# Variants of a minibinder for a Fis family transcriptional regulator

The target is a Fis family transcriptional regulator from Gammaproteobacteria.

Target sequence: MKKTDKKHEKAIITALTKVCDQAMETFEGFQWLTHQVDFNDISRSIKVTCVFETRAQVSHFIGSPTGGEKRKEMSRLIQSELKPLGIQLQDSFKQIKFDSEEACLEEHQGKWNHRLGNL

Starting minibinder: NTRRVMAVFSLGGYTFFVPVEVPEEELDDLDAVLDAILERIAELALNLRNARVVKEREKRDKKGGTLPVMTVSAEEQ

A model of the two together, with the target as the first chain:
């Protein structure tokens, strides 16, 4: 790992820690989040998965008539913490994902190492 | 009473940010905090090897206290 990659990694971790802490206070049912990144192209490659307790909670972001507004709110939170680092998501719709413990339980027996892949 | 600790760790190309509830009386015992973190991570079916707490950062919570952030170093299976 290059020296500059370690600096970016530390900065991204600091930013997403703030996102996670804020999301716990802002969005009902929010449980945890995870990200992937390729340091060769951070803005294009960073993907954040936001995990909620229930499918119904996720539907408020992706599956309901009002889902666009909640998705925009979460996206705004994430991008506000990444922007000071010079990271601007190229396609936030594809780079910010929503999932649930309930879906993982029903589809992968609660095993996130299976649902997320590469684990 | 419990307090929330933010566990941050990397596994399989992902970095995880997982809030973990820890008994308030155990917050000064890093081995107990690590055990609570590993128990929560196991509930997610995530496996860490040679896990240890690397650093602790304090954050102010809504109640005027601090919310510890625990970075966990581990090896992939």
């Amino acid at each position: 790992m290059k020296k500059t990659d370690k600096k970016h990694e530390k900065a991204i971790i600091t930013a997403l820690t703030k996102v996670c802490d804020q999301a716990m206070e802002t969005f009902e049912g929010f449980q945890w989040l995870t990200h992937q990144v390729d340091f060769n192209d951070i803005s294009r490659s960073i993907k954040v998965t936001c995990v909620f307790e229930t499918r119904a909670q996720v539907s408020h972001f992706i599956g309901s008539p009002t889902g666009g507004e909640k998705r925009k709110e979460m996206s705004r939170l994430i991008q506000s913490e990444l922007k000071p680092l010079g990271i601007q998501l190229q396609d936030s719709f594809k780079q910010i994902k929503f999932d649930s413990e309930e879906a993982c339980l029903e589809e992968h027996q609660g095993k996130w190492n299976h649902r997320l892949g590469n684990l | 009473n419990t307090r929330r600790v933010m566990a941050v760790f990397s596994l399989g190309g992902y970095t995880f940010f997982v809030p973990v509830e820890v008994p308030e009386e155990e917050l000064d015992d890093l081995d107990a905090v690590l055990d609570a973190i590993l128990e929560r991570i196991a509930e997610l079916a995530l496996n860490l090897r040679n896990a240890r707490v690397v650093k602790e950062r304090e954050k102010r919570d809504k109640k005027g206290g601090t919310l510890p952030v625990m970075t966990v170093s581990a090896e992939e299976q």

All structures and binding effects described here are computed, and none has been measured.

## 1. A45G and R60E

The mutant carrying A45G and R60E is favored by the calculation over the starting design and becomes the parent. Binder loop residue A45 rests against target K111 and hydrogen-bonds to N113 through its backbone, whereas glycine only grazes this region. Binder position 60, in strand 3, has no lasting contact in either form. The contacts do not explain the gain.

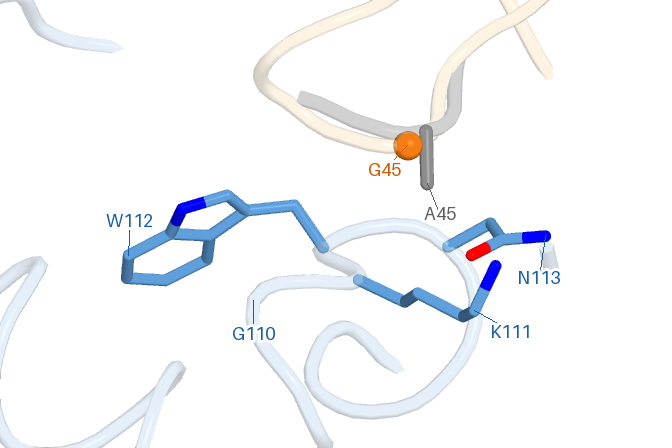
A45G beside target G110, K111, W112 and N113, with the old side chain gray, the new one orange and target residues blue. These views use one predicted model apiece and draw its polar contacts as dashes; a bond that most other predictions lack is treated as absent in the text.

## 2. E43D and L44Y

E43D and L44Y, in helix 1, leave predicted stability essentially unchanged, and the parent stays. Tyrosine keeps leucine's packing against target W32 and W112 and adds hydrogen bonds to W32 and E101, while the aspartate backbone bonds to target K111. Binder R40 loses its salt bridge to target E101, which may offset these additions.

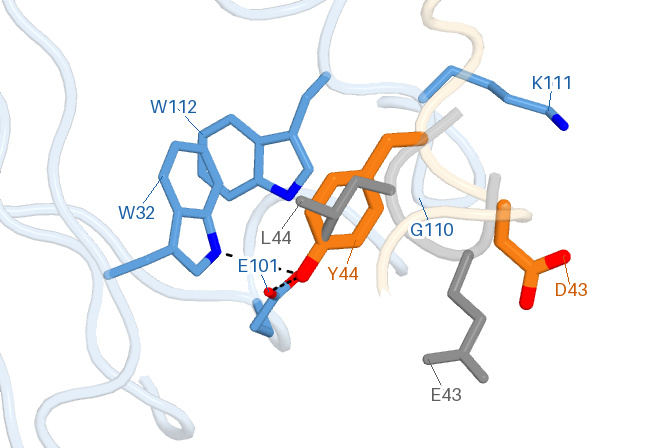
L44Y and E43D with target W32, E101, K111 and W112.

## 3. F17L and L44F

Together, F17L and L44F are predicted to destabilize the complex, and the mutant is dropped. Binder F17 projects from strand 2 into a largely nonpolar pocket of target I13, L16, T17, C20, L33 and H35. Leucine no longer reaches C20 or H35. Since binder position 44 keeps its partners, the altered pocket fit is the likelier cause.

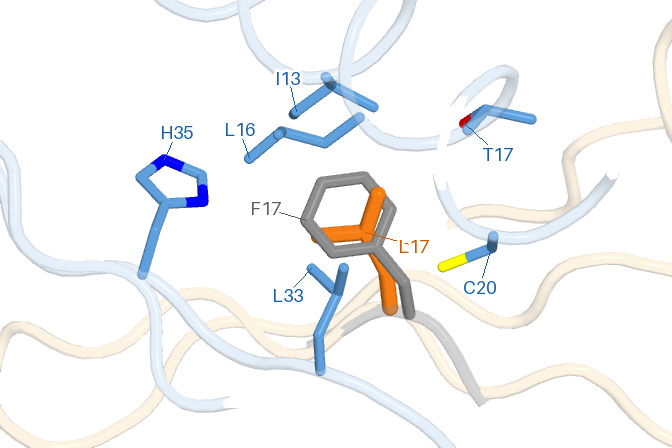
F17L among target I13, L16, T17, C20, L33 and H35.

## 4. F16Y and R40L

The calculation disfavors F16Y with R40L, so neither is kept. In strand 2, tyrosine lies against target W32, T34 and L116 as phenylalanine does, but its hydroxyl finds no hydrogen-bond partner on the target. In helix 1, leucine gives up the salt bridge to target E101. Either mutation could be responsible.

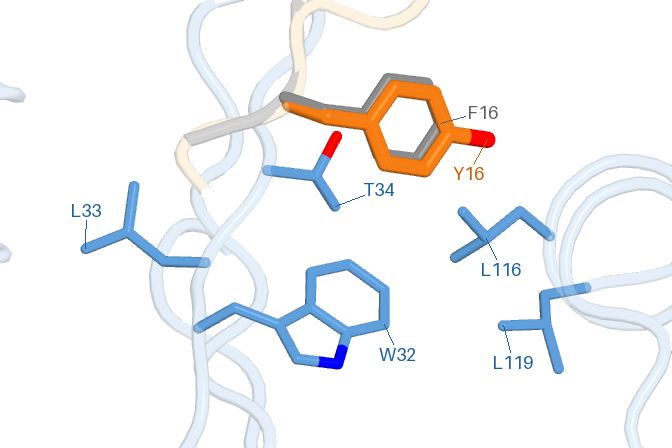
F16Y near target W32, T34 and L116.

## 5. L44F and E76L

L44F with E76L is predicted to stabilize the complex, making this mutant the parent. Phenylalanine offers an aromatic face to target W32 and W112, the same residues that leucine contacts. At binder loop position 76, a disengaged glutamate becomes a leucine that meets target L119. Both mutations plausibly improve nonpolar packing, though their contributions cannot be separated.

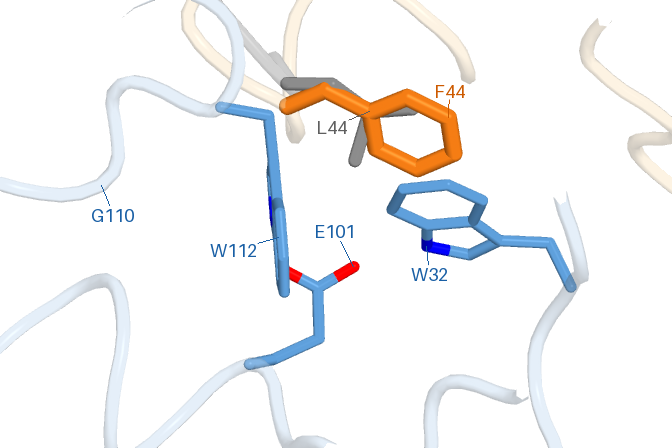
L44F beside target W32, E101, G110 and W112.

## 6. F44W and D61K

The calculation is indifferent to F44W with D61K, and the parent stands. Tryptophan packs against the same two target tryptophans and adds a backbone hydrogen bond to target N113. The lysine in strand 3 makes no persistent contact, and binder R4 loses its salt bridges to target D21 and E25. Gains and losses may cancel.

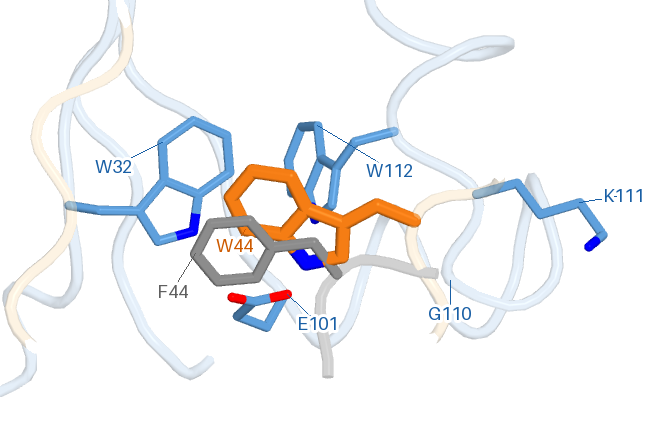
F44W with target W32, E101 and W112.

## 7. Y14R and F16Y

Y14R with F16Y is strongly disfavored by the calculation and is set aside. In strand 2, arginine preserves tyrosine's hydrogen bonds to target Q36, L116 and G117 but loses its packing against Q36. Binder L76 also leaves target L119. These modest changes hardly explain so large an effect. F16Y appears in a second disfavored mutant, suggesting a cost for burying its hydroxyl.

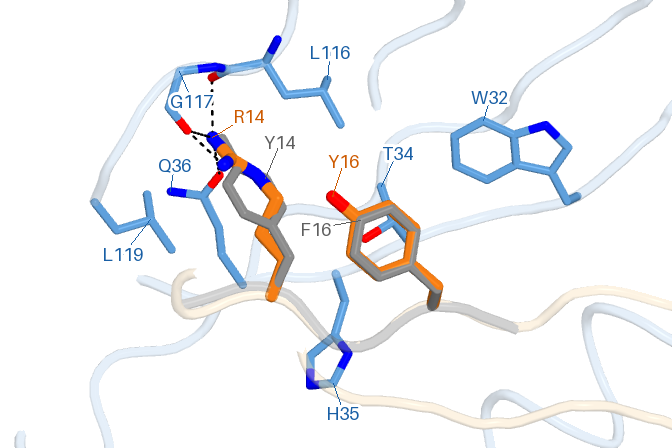
Y14R and F16Y near target W32, T34, Q36, L116, G117 and L119.

## 8. K59M and K62A

A more stable complex is predicted for K59M with K62A, and both pass into the parent. In strand 3, methionine lies on target helix residues T14 and T17, where lysine has no settled contact. The loop alanine packs against target Q22 and hydrogen-bonds to D21 through its backbone, while neighboring binder K63 gains a salt bridge to target E25. The pair appears to extend the interface along this helix.

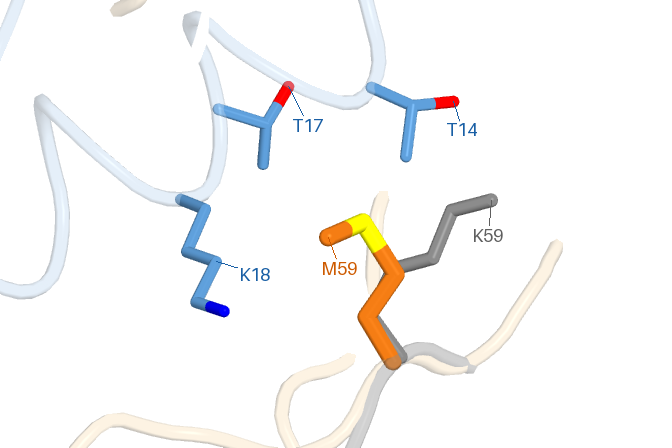
K59M beside target T14, T17 and K18.

## 9. M59Q and K63T

M59Q and K63T make little difference to the prediction and are not adopted. Glutamine still packs against target T17 and hydrogen-bonds to the T14 backbone, so a polar side chain seems acceptable here. Threonine forfeits the salt bridge to target E25, which suggests that this bridge is dispensable.

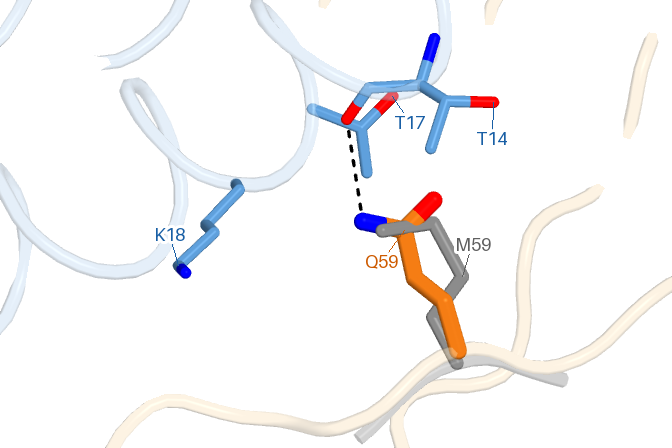
M59Q beside target T14, T17 and K18.

## 10. Y14L and L46W

The Y14L and L46W mutant is predicted to destabilize the complex, so the parent remains. Leucine retains target Q36 and L116 but loses T34 and L119, along with tyrosine's hydrogen bonds to the L116 and G117 backbone. The loop tryptophan simply keeps the contact with target N113. The losses at binder position 14 are the more probable cause.

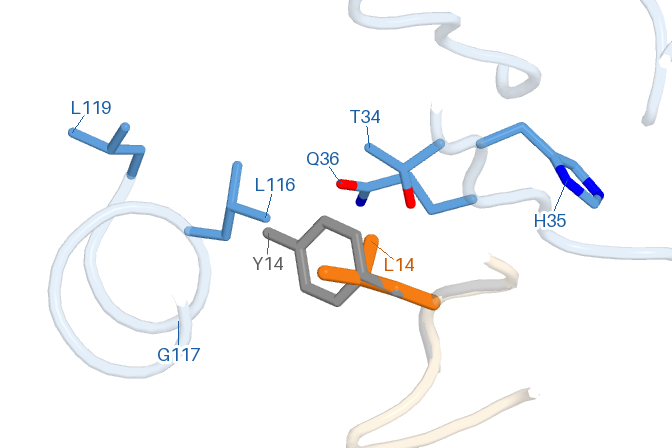
Y14L with target T34, Q36, L116, G117 and L119.

## 11. Y14H and F17H

Y14H with F17H is neither favored nor disfavored by the calculation, leaving the parent in place. Binder H14 keeps target L119 and the hydrogen bond to the G117 backbone. Binder H17 occupies the pocket, reaching target C20 and hydrogen-bonding to T17 and H35. Those bonds may repay the cost of burying a polar ring.

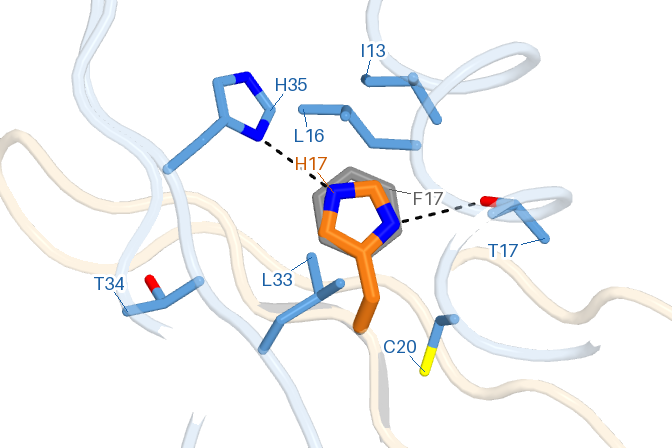
F17H among target I13, L16, T17, C20, L33 and H35.

## 12. T15L and L46S

A less stable complex is predicted for T15L with L46S, and neither is retained. Leucine preserves strand 2's backbone hydrogen bonds to target T34 and H35 and adds contact with I13, but the small loop serine only brushes target N113. Binder Y14 also loses its hold on target G117 and L119. Either loss could account for the result.

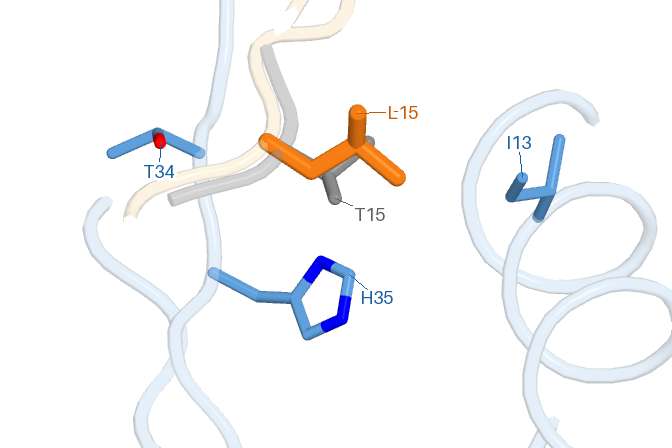
T15L beside target I13, T34 and H35.

## 13. Y14R and T15I

Predicted stability holds level with Y14R and T15I, and the parent is unchanged. Arginine packs against target Q36, L116 and L119 and hydrogen-bonds to the first two, while isoleucine adds contacts with target E9 and I13. This points toward F16Y as the main liability in mutant 7, although isoleucine may be masking a cost of arginine here.

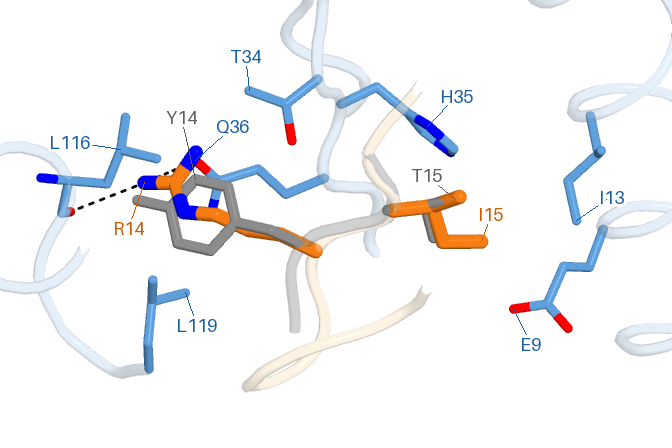
Y14R and T15I with target E9, I13, H35, Q36, L116 and L119.

## 14. F17W and L46F

F17W with L46F is neutral in the calculation and is not carried forward. Tryptophan keeps every pocket contact and hydrogen-bonds to target T17 and the I13 backbone. Phenylalanine reaches beyond target N113 to W112 and L119. Binder T15 stops packing against target H35, but the contacts do not clearly explain the absence of a gain.

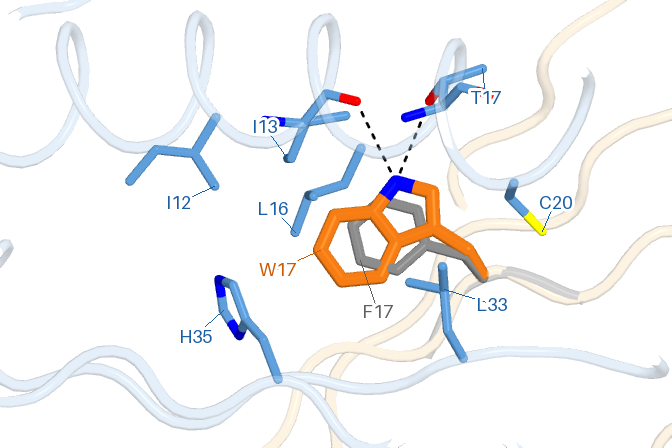
F17W among target I13, L16, T17, C20, L33 and H35.

## 15. V8S and M59L

No appreciable change is predicted for V8S with M59L, so the parent is kept. Binder position 8, in strand 1, only skims target I13 in either form. Leucine covers target T14 and T17 as methionine does, suggesting that this site accepts several side chains of moderate size.

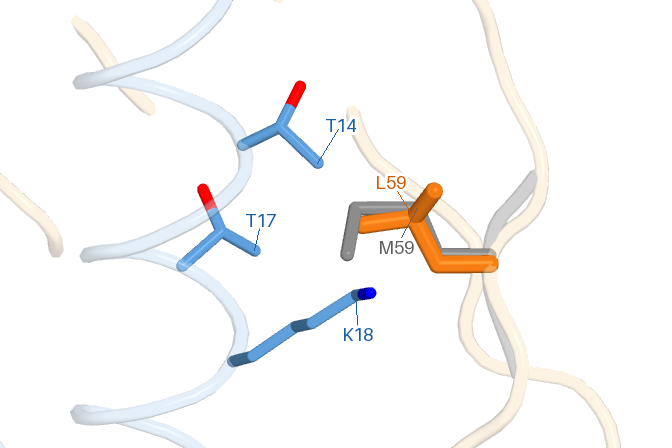
M59L beside target T14, T17 and K18.

## 16. F17I and L67T

The calculation places F17I with L67T about level with the parent, which is retained. Isoleucine loses target I13 and H35 but, unlike leucine in mutant 3, still reaches C20. Binder V8 picks up the contact with target I13. In strand 4, threonine largely relinquishes the packing against target D21, with no evident net penalty.

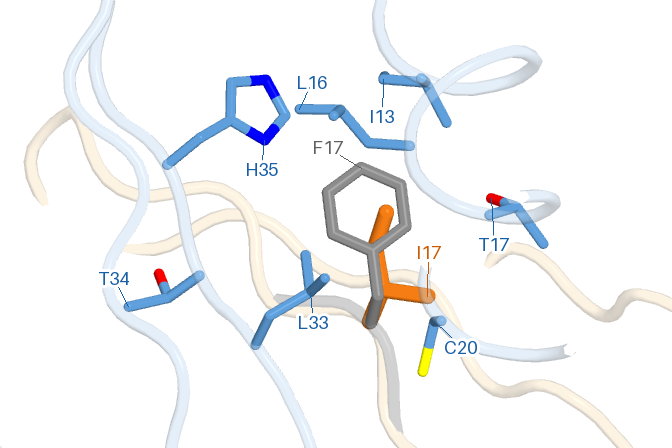
F17I among target I13, L16, T17, C20, L33 and H35.

## What the predictions favor

The best design is mutant 8, which carries L44F, A45G, K59M, R60E, K62A and E76L. The calculation favors it strongly over the start, and its interface is predicted with confidence.

Final sequence: NTRRVMAVFSLGGYTFFVPVEVPEEELDDLDAVLDAILERIAEFGLNLRNARVVKEREMEDAKGGTLPVMTVSAELQ

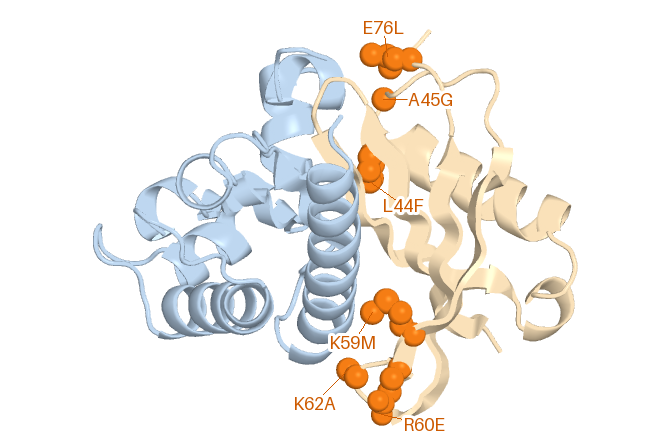
The whole final complex, with the target pale blue, the binder pale orange and side chains that differ from the start as orange spheres.

The predictions favor a binder whose strand 2 pairs with the backbone of target L33 and H35, with positions 14, 16 and 17 supplying much of the packing. Binder position 14 suits a side chain that both reaches target L119 and hydrogen-bonds to the nearby backbone, as tyrosine, histidine and arginine can. Position 16 is best left as phenylalanine. Position 17 accepts phenylalanine, tryptophan, histidine or isoleucine, all of which reach target C20.

Around this core, the favored design sets an aromatic ring at binder position 44 against target W32 and W112, leucine at 76 against target L119, and an uncharged side chain at 59 against target T14 and T17. Alanine at binder position 62 lies close to the same helix.

The mutations to avoid appear to be F16Y, Y14L, F17L and possibly L46S, though each is seen only alongside another change. Enlarging the rings at binder positions 17 and 44 adds contacts but brings no predicted benefit in the pairs examined.